# Tuning a helical minibinder against a bacterial nucleotide-binding protein

The starting design is a 64-residue minibinder with three helices, set against a nucleotide-binding protein from Micromonosporaceae. Its first two helices supply most of the interface, while the third reaches one edge. All structures and binding effects here come from computer predictions, and none has been measured.

Target sequence: MPDNRDVFVIHGRDEQARRALWGFLRSIDLHPLDWEEVVRTTGGPSPYMGEVLAKAFETNQAAVVLMTPDDGAILHESLRDRGDRAFEGELTGQVRPNVLLEAGMALALQRSRTVIIEIGTLRPVSDLAGLNTIHFDGTVESLHKIVQRLKGAGCVVNTNGTDWLDVDRFRNLAAYDRTF

Starting binder: SEDADPEGAAYLAPLIDALEALVEKGLLPSAWFILMVRSLAAEGYHDLARRLFRFIREFEARNS

A model of the two together, with the target as the first chain:
């Protein structure tokens, strides 16, 4: 059975946001494991990603997906000629492909144990997928939403003190205002 | 090939195969794939983006 305080984290290239998330998760007594470490230690060809994720869910209570605007995204001209919506032709912040793939597989395997956190201006995942994602803006209210969702995923968290309410670790993330 | 990184494309293609199968089984909404198409194009994986876009359009046509 998984340890109810163990979570694995799927993230992109934004190390500032990742470190802030790590500090927060530890402040509520969770033990974050880097998804890249899970892949490395259980290793295998990419076709086995479903097995790697299944094993991760055997030893971790939840998957936490950190979505940040790491890339600019405009559809190729040949793809846009098919009646695409206007925002698909604009340069907007976009999550990296591996993060979206890994998150999609985690949602398919263990929807209730997958928590998605969005930072900054991104194409809304919830608008397109009907997902209950958390748009994190660095406020105490959004920290409460993350804790509520982690509890709903079955995690045991410690909110008895006030350290987890320290919004300073999330102050001035470049992800909030990143443009392309 | 219009994919910018052959090793990256070789890593992503089987993951896309797996996700397409999940959509076919109703385990992942097809709308998720619009985000994937944007993301693939942004990193220069244009052949994969076109493949995935075609899959979504065909899937929606069968199920509309």
């Amino acid at each position: 059975m998984p340890d109810n305080r163990d979570v694995f984290v799927i993230h992109g290239r934004d190390e500032q946001a990742r470190r802030a998330l790590w500090g927060f998760l530890r402040s509520i007594d969770l033990h974050p494991l880097d998804w890249e470490e899970v892949v490395r230690t259980t290793g295998g060809p990419s076709p086995y990603m479903g097995e790697v994720l299944a094993k991760a869910f055997e030893t971790n209570q939840a998957a936490v997906v950190l979505m940040t605007p790491d890339d600019g995204a405009i559809l190729h001209e040949s793809l846009r000629d098919r009646g695409d919506r206007a925002f698909e032709g604009e340069l907007t912040g976009q999550v990296r492909p591996n993060v979206l793939l890994e998150a999609g597989m985690a949602l398919a395997l263990q929807r209730s144990r997958t928590v998605i956190i969005e930072i900054g201006t991104l194409r809304p995942v919830s608008d397109l997928a009907g997902l209950n994602t958390i748009h994190f803006d660095g406020t105490v209210e959004s920290l409460h939403k993350i804790v509520q969702r982690l509890k709903g995923a079955g995690c045991v968290v410690n909110t008895n003190g006030t350290d987890w309410l320290d919004v300073d670790r999330f102050r001035n993330l470049a992800a909030y205002d990143r443009t392309f | 090939s219009e994919d910018a990184d052959p090793e990256g494309a070789a890593y992503l293609a089987p993951l896309i195969d797996a996700l397409e199968a999940l959509v076919e089984k109703g385990l992942l909404p097809s709308a998720w794939f619009i985000l994937m198409v944007r993301s693939l194009a942004a990193e220069g994986y244009h052949d994969l983006a076109r493949r995935l876009f075609r899959f979504i359009r065909e899937f929606e046509a069968r199920n509309s």

The binder's first helix and the start of its second cover a largely nonpolar target helix that includes P97, L100, L101, G104 and M105. Farther along, the second helix meets more polar ground around target D71, Q94 and R96. Each variant makes one change to the parent, meaning the best design so far, and is compared with it.

## 1. F53→R

Basically, F53→R in the binder's third helix pushes predicted binding downward. The phenylalanine rests against target L79, and with arginine the binder has no reliable placement. A charged group is probably a poor substitute for an aromatic ring beside leucine. F53 stays.

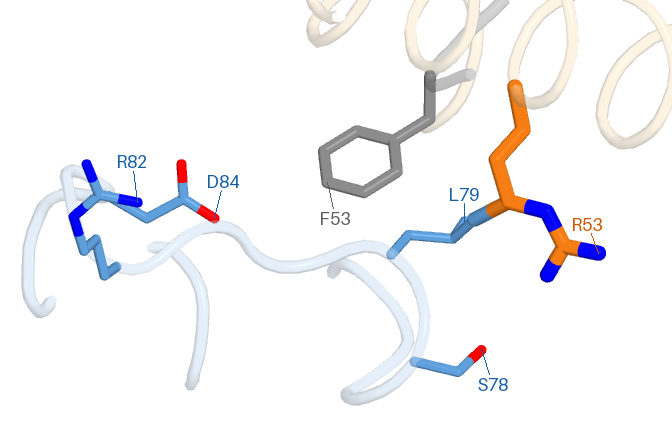
F53→R near target L79, R82 and D84, with the old side chain in gray, the new one in orange and target residues in blue. In every panel, a dashed line is a polar contact in that particular model; the text goes by what most predictions agree on, which may be fewer bonds.

## 2. A49→L

Computed for A49→L, also in the third helix: weaker binding to the target. Alanine only grazes target L79, and leucine leaves the arrangement of the complex uncertain. A light contact need not mean there is a cavity to fill, and the larger side chain may lack room. The parent keeps A49.

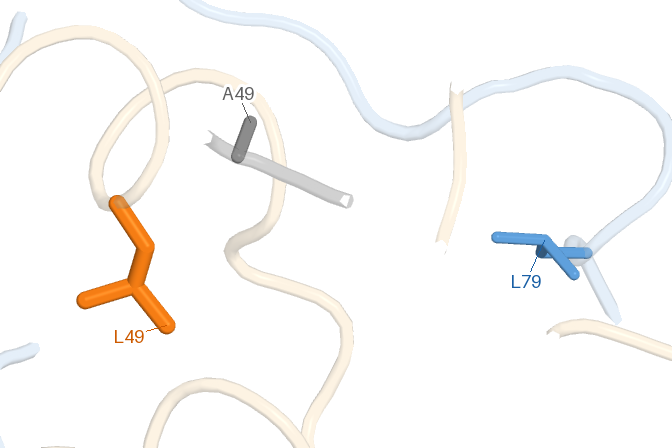
A49→L beside target L79.

## 3. I34→L

For the I34→L variant, the predicted strength of binding persists. Both side chains just brush target E88 from the second helix. Rearranging the branches of a hydrocarbon seems to matter little at such a peripheral spot, and I34 remains.

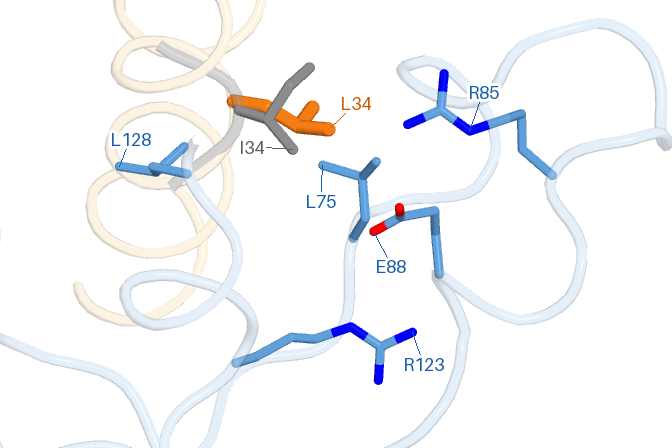
I34→L with target L75, E88 and R123.

## 4. A41→M

Basically, A41→M in the second helix moves modelled binding neither up nor down. Alanine skims target I74 and L75, whereas methionine skims target H76. The longer side chain apparently trades one marginal contact for another, and it is not carried forward.

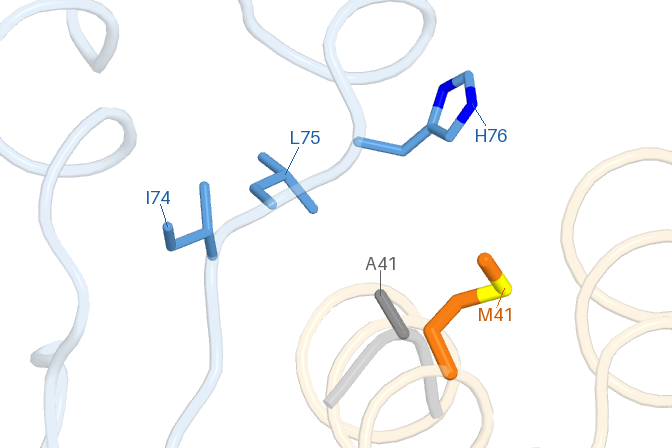
A41→M alongside target I74, L75 and H76.

## 5. W32→K

Computed for W32→K: a weaker hold on the target. Early in the second helix, the tryptophan nestles among target M67, L100, A103, G104, L107, V125 and L131, and hydrogen-bonds to the backbone of L100. The lysine variant cannot be placed with confidence. A slim, charged side chain presumably cannot fill this greasy pocket as the broad ring does, and burying it would mean stripping water from its charge. W32 stays.

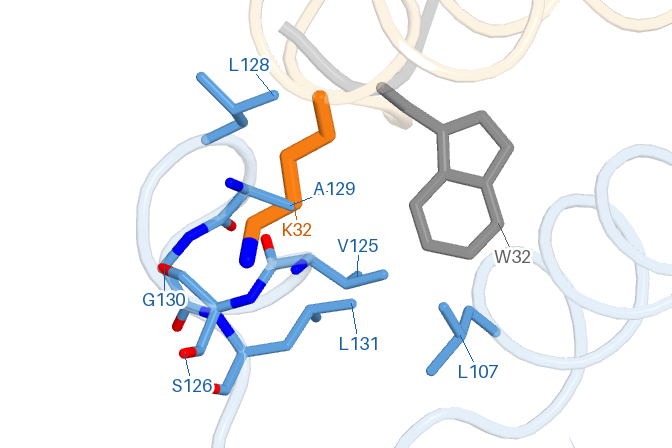
W32→K laid onto the parent's pose, with target L107, V125 and L131.

## 6. L35→E

For the L35→E variant, expected binding holds about steady. This second-helix leucine lies against target L100, R123 and V125, and its backbone hydrogen-bonds to target Q94. Glutamate keeps only the V125 contact. Elsewhere, binder R38 gains a salt bridge to target E88 and binder P14 meets target P45, which may offset the losses. The parent retains L35.

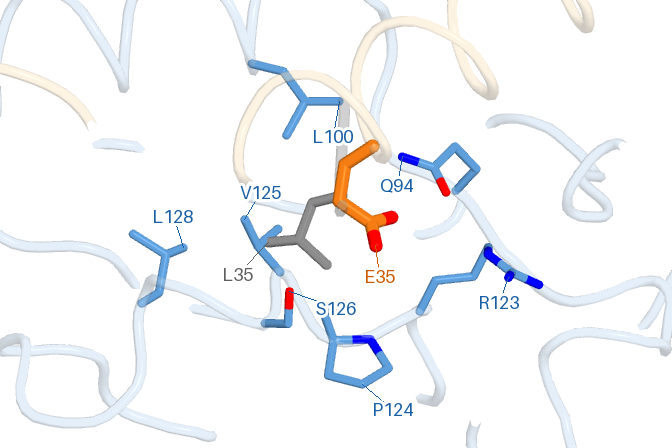
L35→E among target Q94, L100, R123 and V125.

## 7. S39→D

Basically, S39→D drives predicted binding down. The small serine in the second helix tucks against target Q94 and P97 and hydrogen-bonds to the backbone of target V95. With aspartate, no dependable binding arrangement emerges. Aspartate is larger, is charged and normally cannot donate a side-chain hydrogen bond, any of which could hurt so close to the target's backbone. S39 is kept.

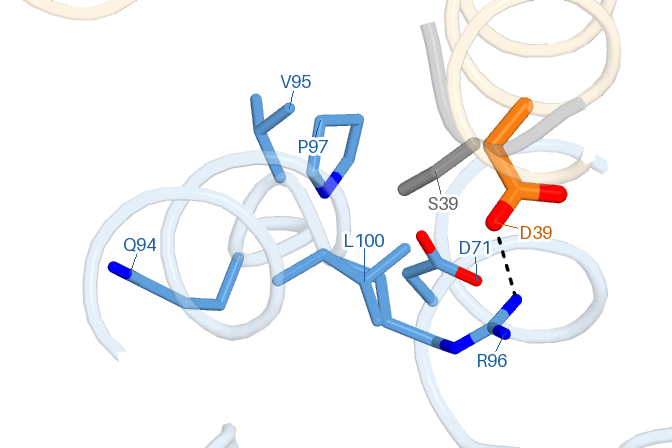
S39→D with target Q94, V95 and P97.

## 8. L40→M

Computed for L40→M in the second helix: essentially unaltered binding. Methionine leans on target P97 just as leucine does, suggesting that either nonpolar side chain can cover the proline ring. A salt bridge also appears between binder R38 and target E88, without a net benefit. L40 remains.

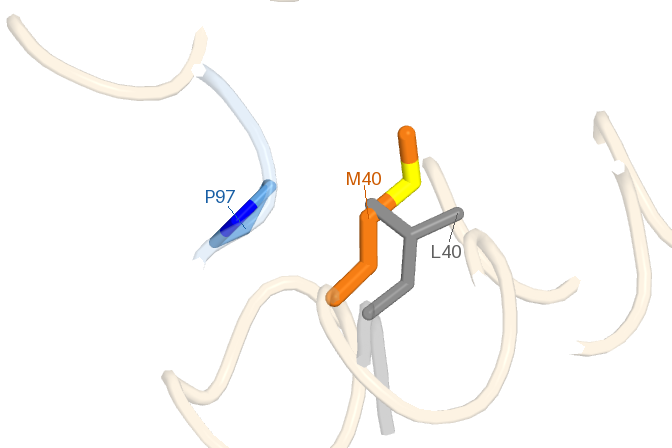
L40→M next to target P97.

## 9. L19→G

For the L19→G variant, the modelled strength of binding stays about the same. From the first helix, leucine reaches target L101, G104 and M105, while glycine makes no lasting contact. Binder P14 picks up target P45, and binder L35 loses its backbone hydrogen bond to target Q94. The leucine seems to contribute less than its contacts suggest, but with no improvement the parent is unchanged.

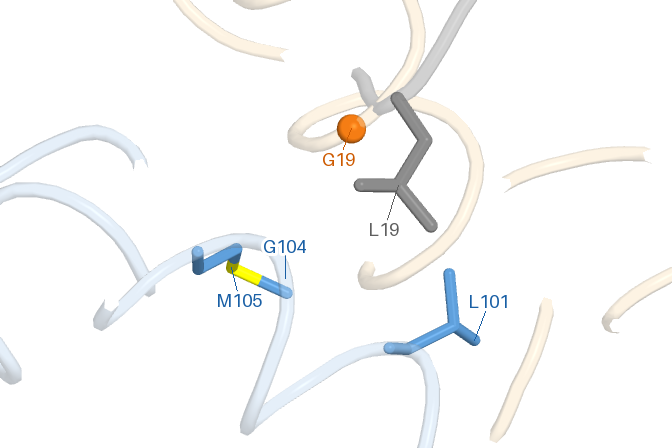
L19→G facing target L101, G104 and M105.

## 10. L19→K

Basically, L19→K pushes expected binding downward. Where leucine meets target L101, G104 and M105, lysine leaves the binder without a clear position. Since removing the side chain is tolerated, the likely problem is what lysine adds: a long, charged chain facing a nonpolar surface. This change is dropped.

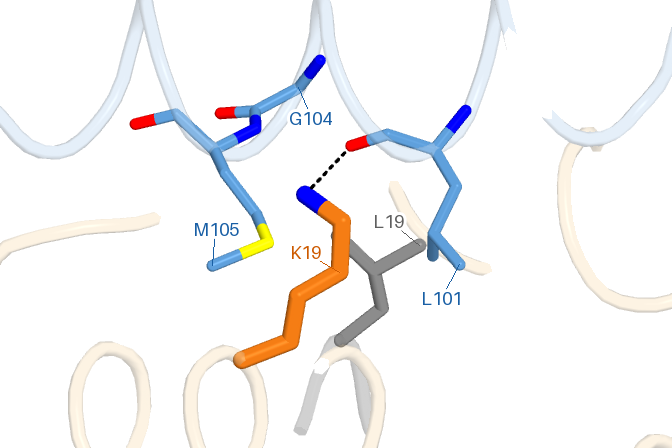
L19→K with target L101, G104 and M105.

## 11. I16→Y

Computed for I16→Y in the first helix: looser binding to the target. Isoleucine sits against target L101, a natural pairing of aliphatic side chains. The tyrosine variant has no trustworthy fit, perhaps because its long, polar-tipped ring is too bulky for the space. I16 stays.

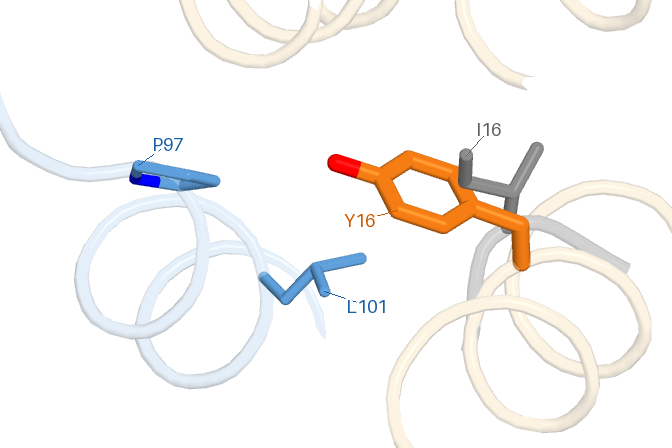
I16→Y near target P97 and L101.

## 12. L15→R

For the L15→R variant, the predicted strength of binding grows. This first-helix leucine contacts target M49 and L101. Arginine preserves both contacts and adds a salt bridge to target E102, although binder L35 loses its backbone hydrogen bond to target Q94.

Arginine plausibly does two jobs here, with its hydrocarbon stem standing in for leucine while its positive tip reaches a negative partner. The variant becomes the new parent.

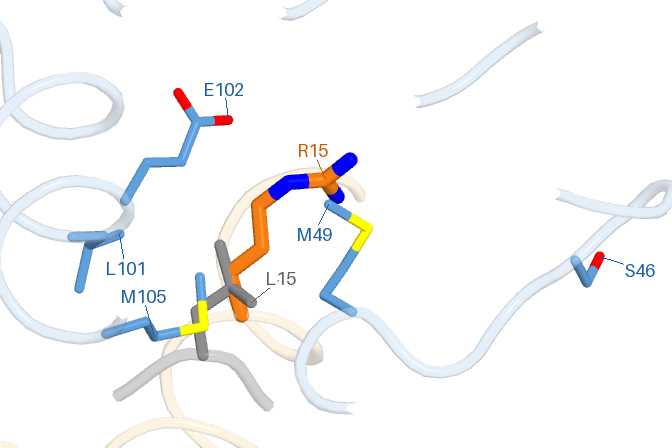
L15→R with target M49, L101 and E102.

## 13. I16→E

Basically, I16→E sends predicted binding sharply downward. In the parent, isoleucine still presses against target L101, but with glutamate the complex is no longer well defined. Holding a negative charge against leucine is probably costly. Together with the tyrosine result, this suggests that the position prefers a moderately sized, nonpolar side chain. I16 is retained.

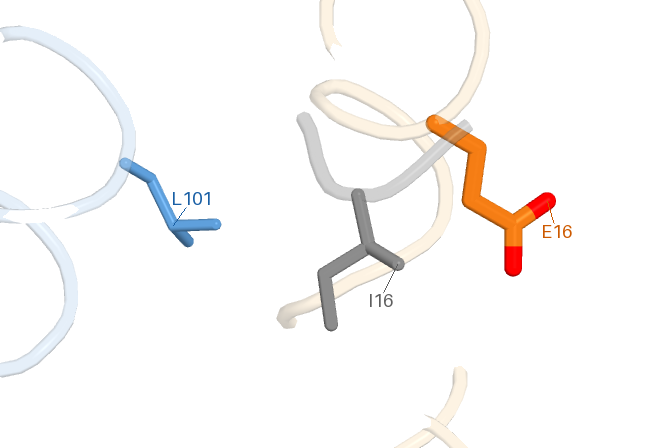
I16→E laid onto the parent's pose, beside target L101.

## 14. L19→S

Computed for L19→S: tighter binding to the target. The parent's leucine contacts target G104 and M105, whereas serine only brushes target L101 and M105. Elsewhere, binder Y11, P14 and E43 gain packing against target N98, M49 and R96, respectively, while binder W32 loses its packing against target L100.

A smaller side chain may let the binder settle differently, which would also fit lysine's poor showing. Glycine is small too, but its tendency to destabilize helices could cancel that benefit, and it was tried in a parent lacking R15. S19 is carried forward.

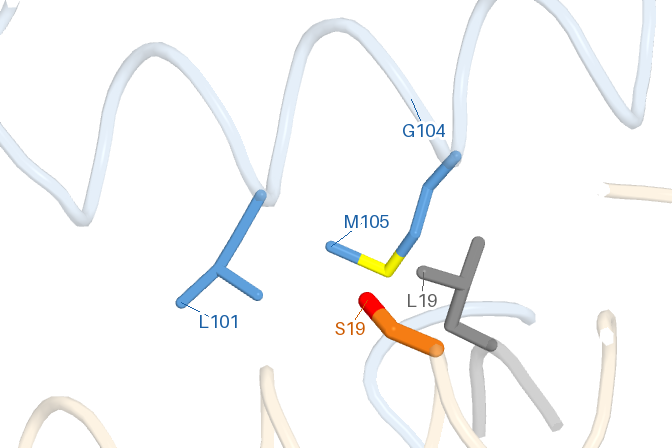
L19→S opposite target L101, G104 and M105.

## 15. M36→V

For the M36→V variant, the computed strength of binding grows substantially. In the second helix, methionine touches target L100 and L101, while valine keeps only L101. The contacts alone do not explain so large a gain. One possibility is that compact valine fits more easily and has less flexibility to give up on binding. This variant becomes the parent.

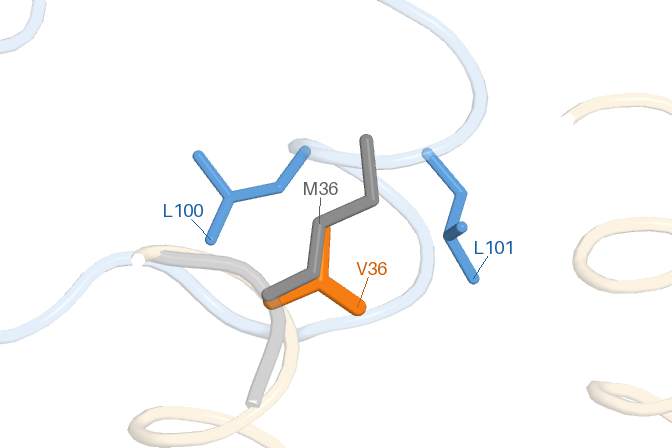
M36→V beside target L100 and L101.

## 16. R15→H

Basically, R15→H lowers modelled binding. Histidine keeps arginine's contacts with target M49, L101, E102 and M105, but the salt bridge to E102 becomes a hydrogen bond. Binder Y11 also loses its hydrogen bond to target E36 and its contact with target N98, and binder A18 parts from target Y48. Shorter and mostly uncharged, histidine probably secures the first helix less well. R15 stays.

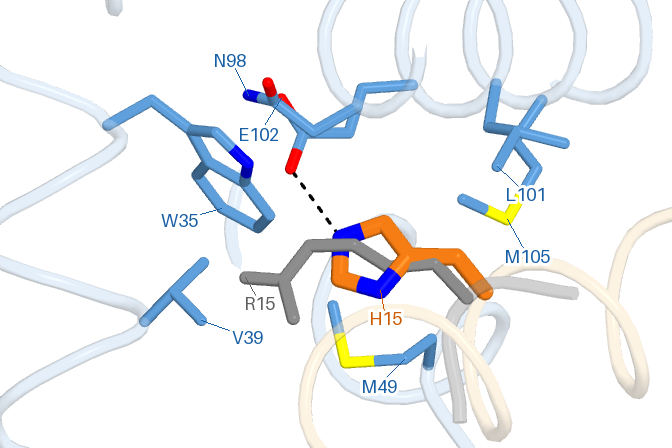
R15→H among target M49, L101, E102 and M105.

## The best design and what this target wants

The best design combines L15→R, L19→S and M36→V. It is predicted to bind far better than the starting design, and its interface is modelled with confidence.

Final binder: SEDADPEGAAYLAPRIDASEALVEKGLLPSAWFILVVRSLAAEGYHDLARRLFRFIREFEARNS

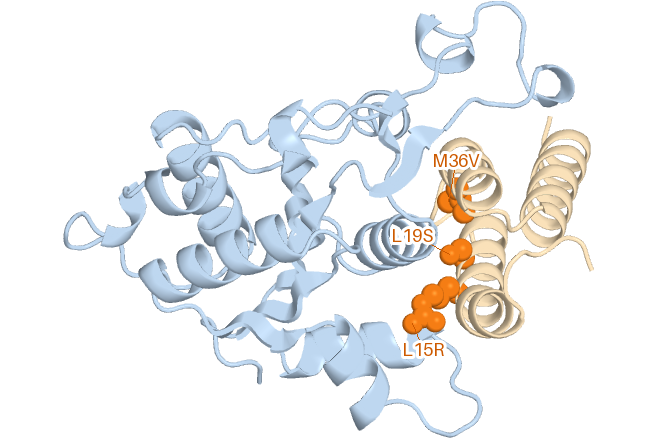
The whole final complex, with the target in pale blue, the binder in pale orange and side chains that differ from the start as orange spheres.

The predictions favor nonpolar side chains of the right size over the target's greasy surfaces. Binder W32 fills the pocket around target L107, V125 and L131, binder I16 and V36 cover target L101, and binder F53 meets target L79. More bulk is not always helpful: valine is preferred to methionine at binder position 36, serine to leucine at 19, and alanine to leucine at 49.

They also favor polar groups that have specific partners. Binder position 15 suits a long, positive side chain that can cross nonpolar surface to reach target E102, and position 39 suits a small hydrogen-bonding one beside the backbone of target V95. Binder R38 and E43 form salt bridges with target E88 and R96 in the final model, though no variant changes either residue.

Binder positions 34, 35, 40 and 41 tolerate the one change tried at each. The changes the predictions disfavor are lysine at 19 or 32, an acid at 16 or 39, arginine at 53, histidine in place of arginine at 15, and added bulk at 16 or 49.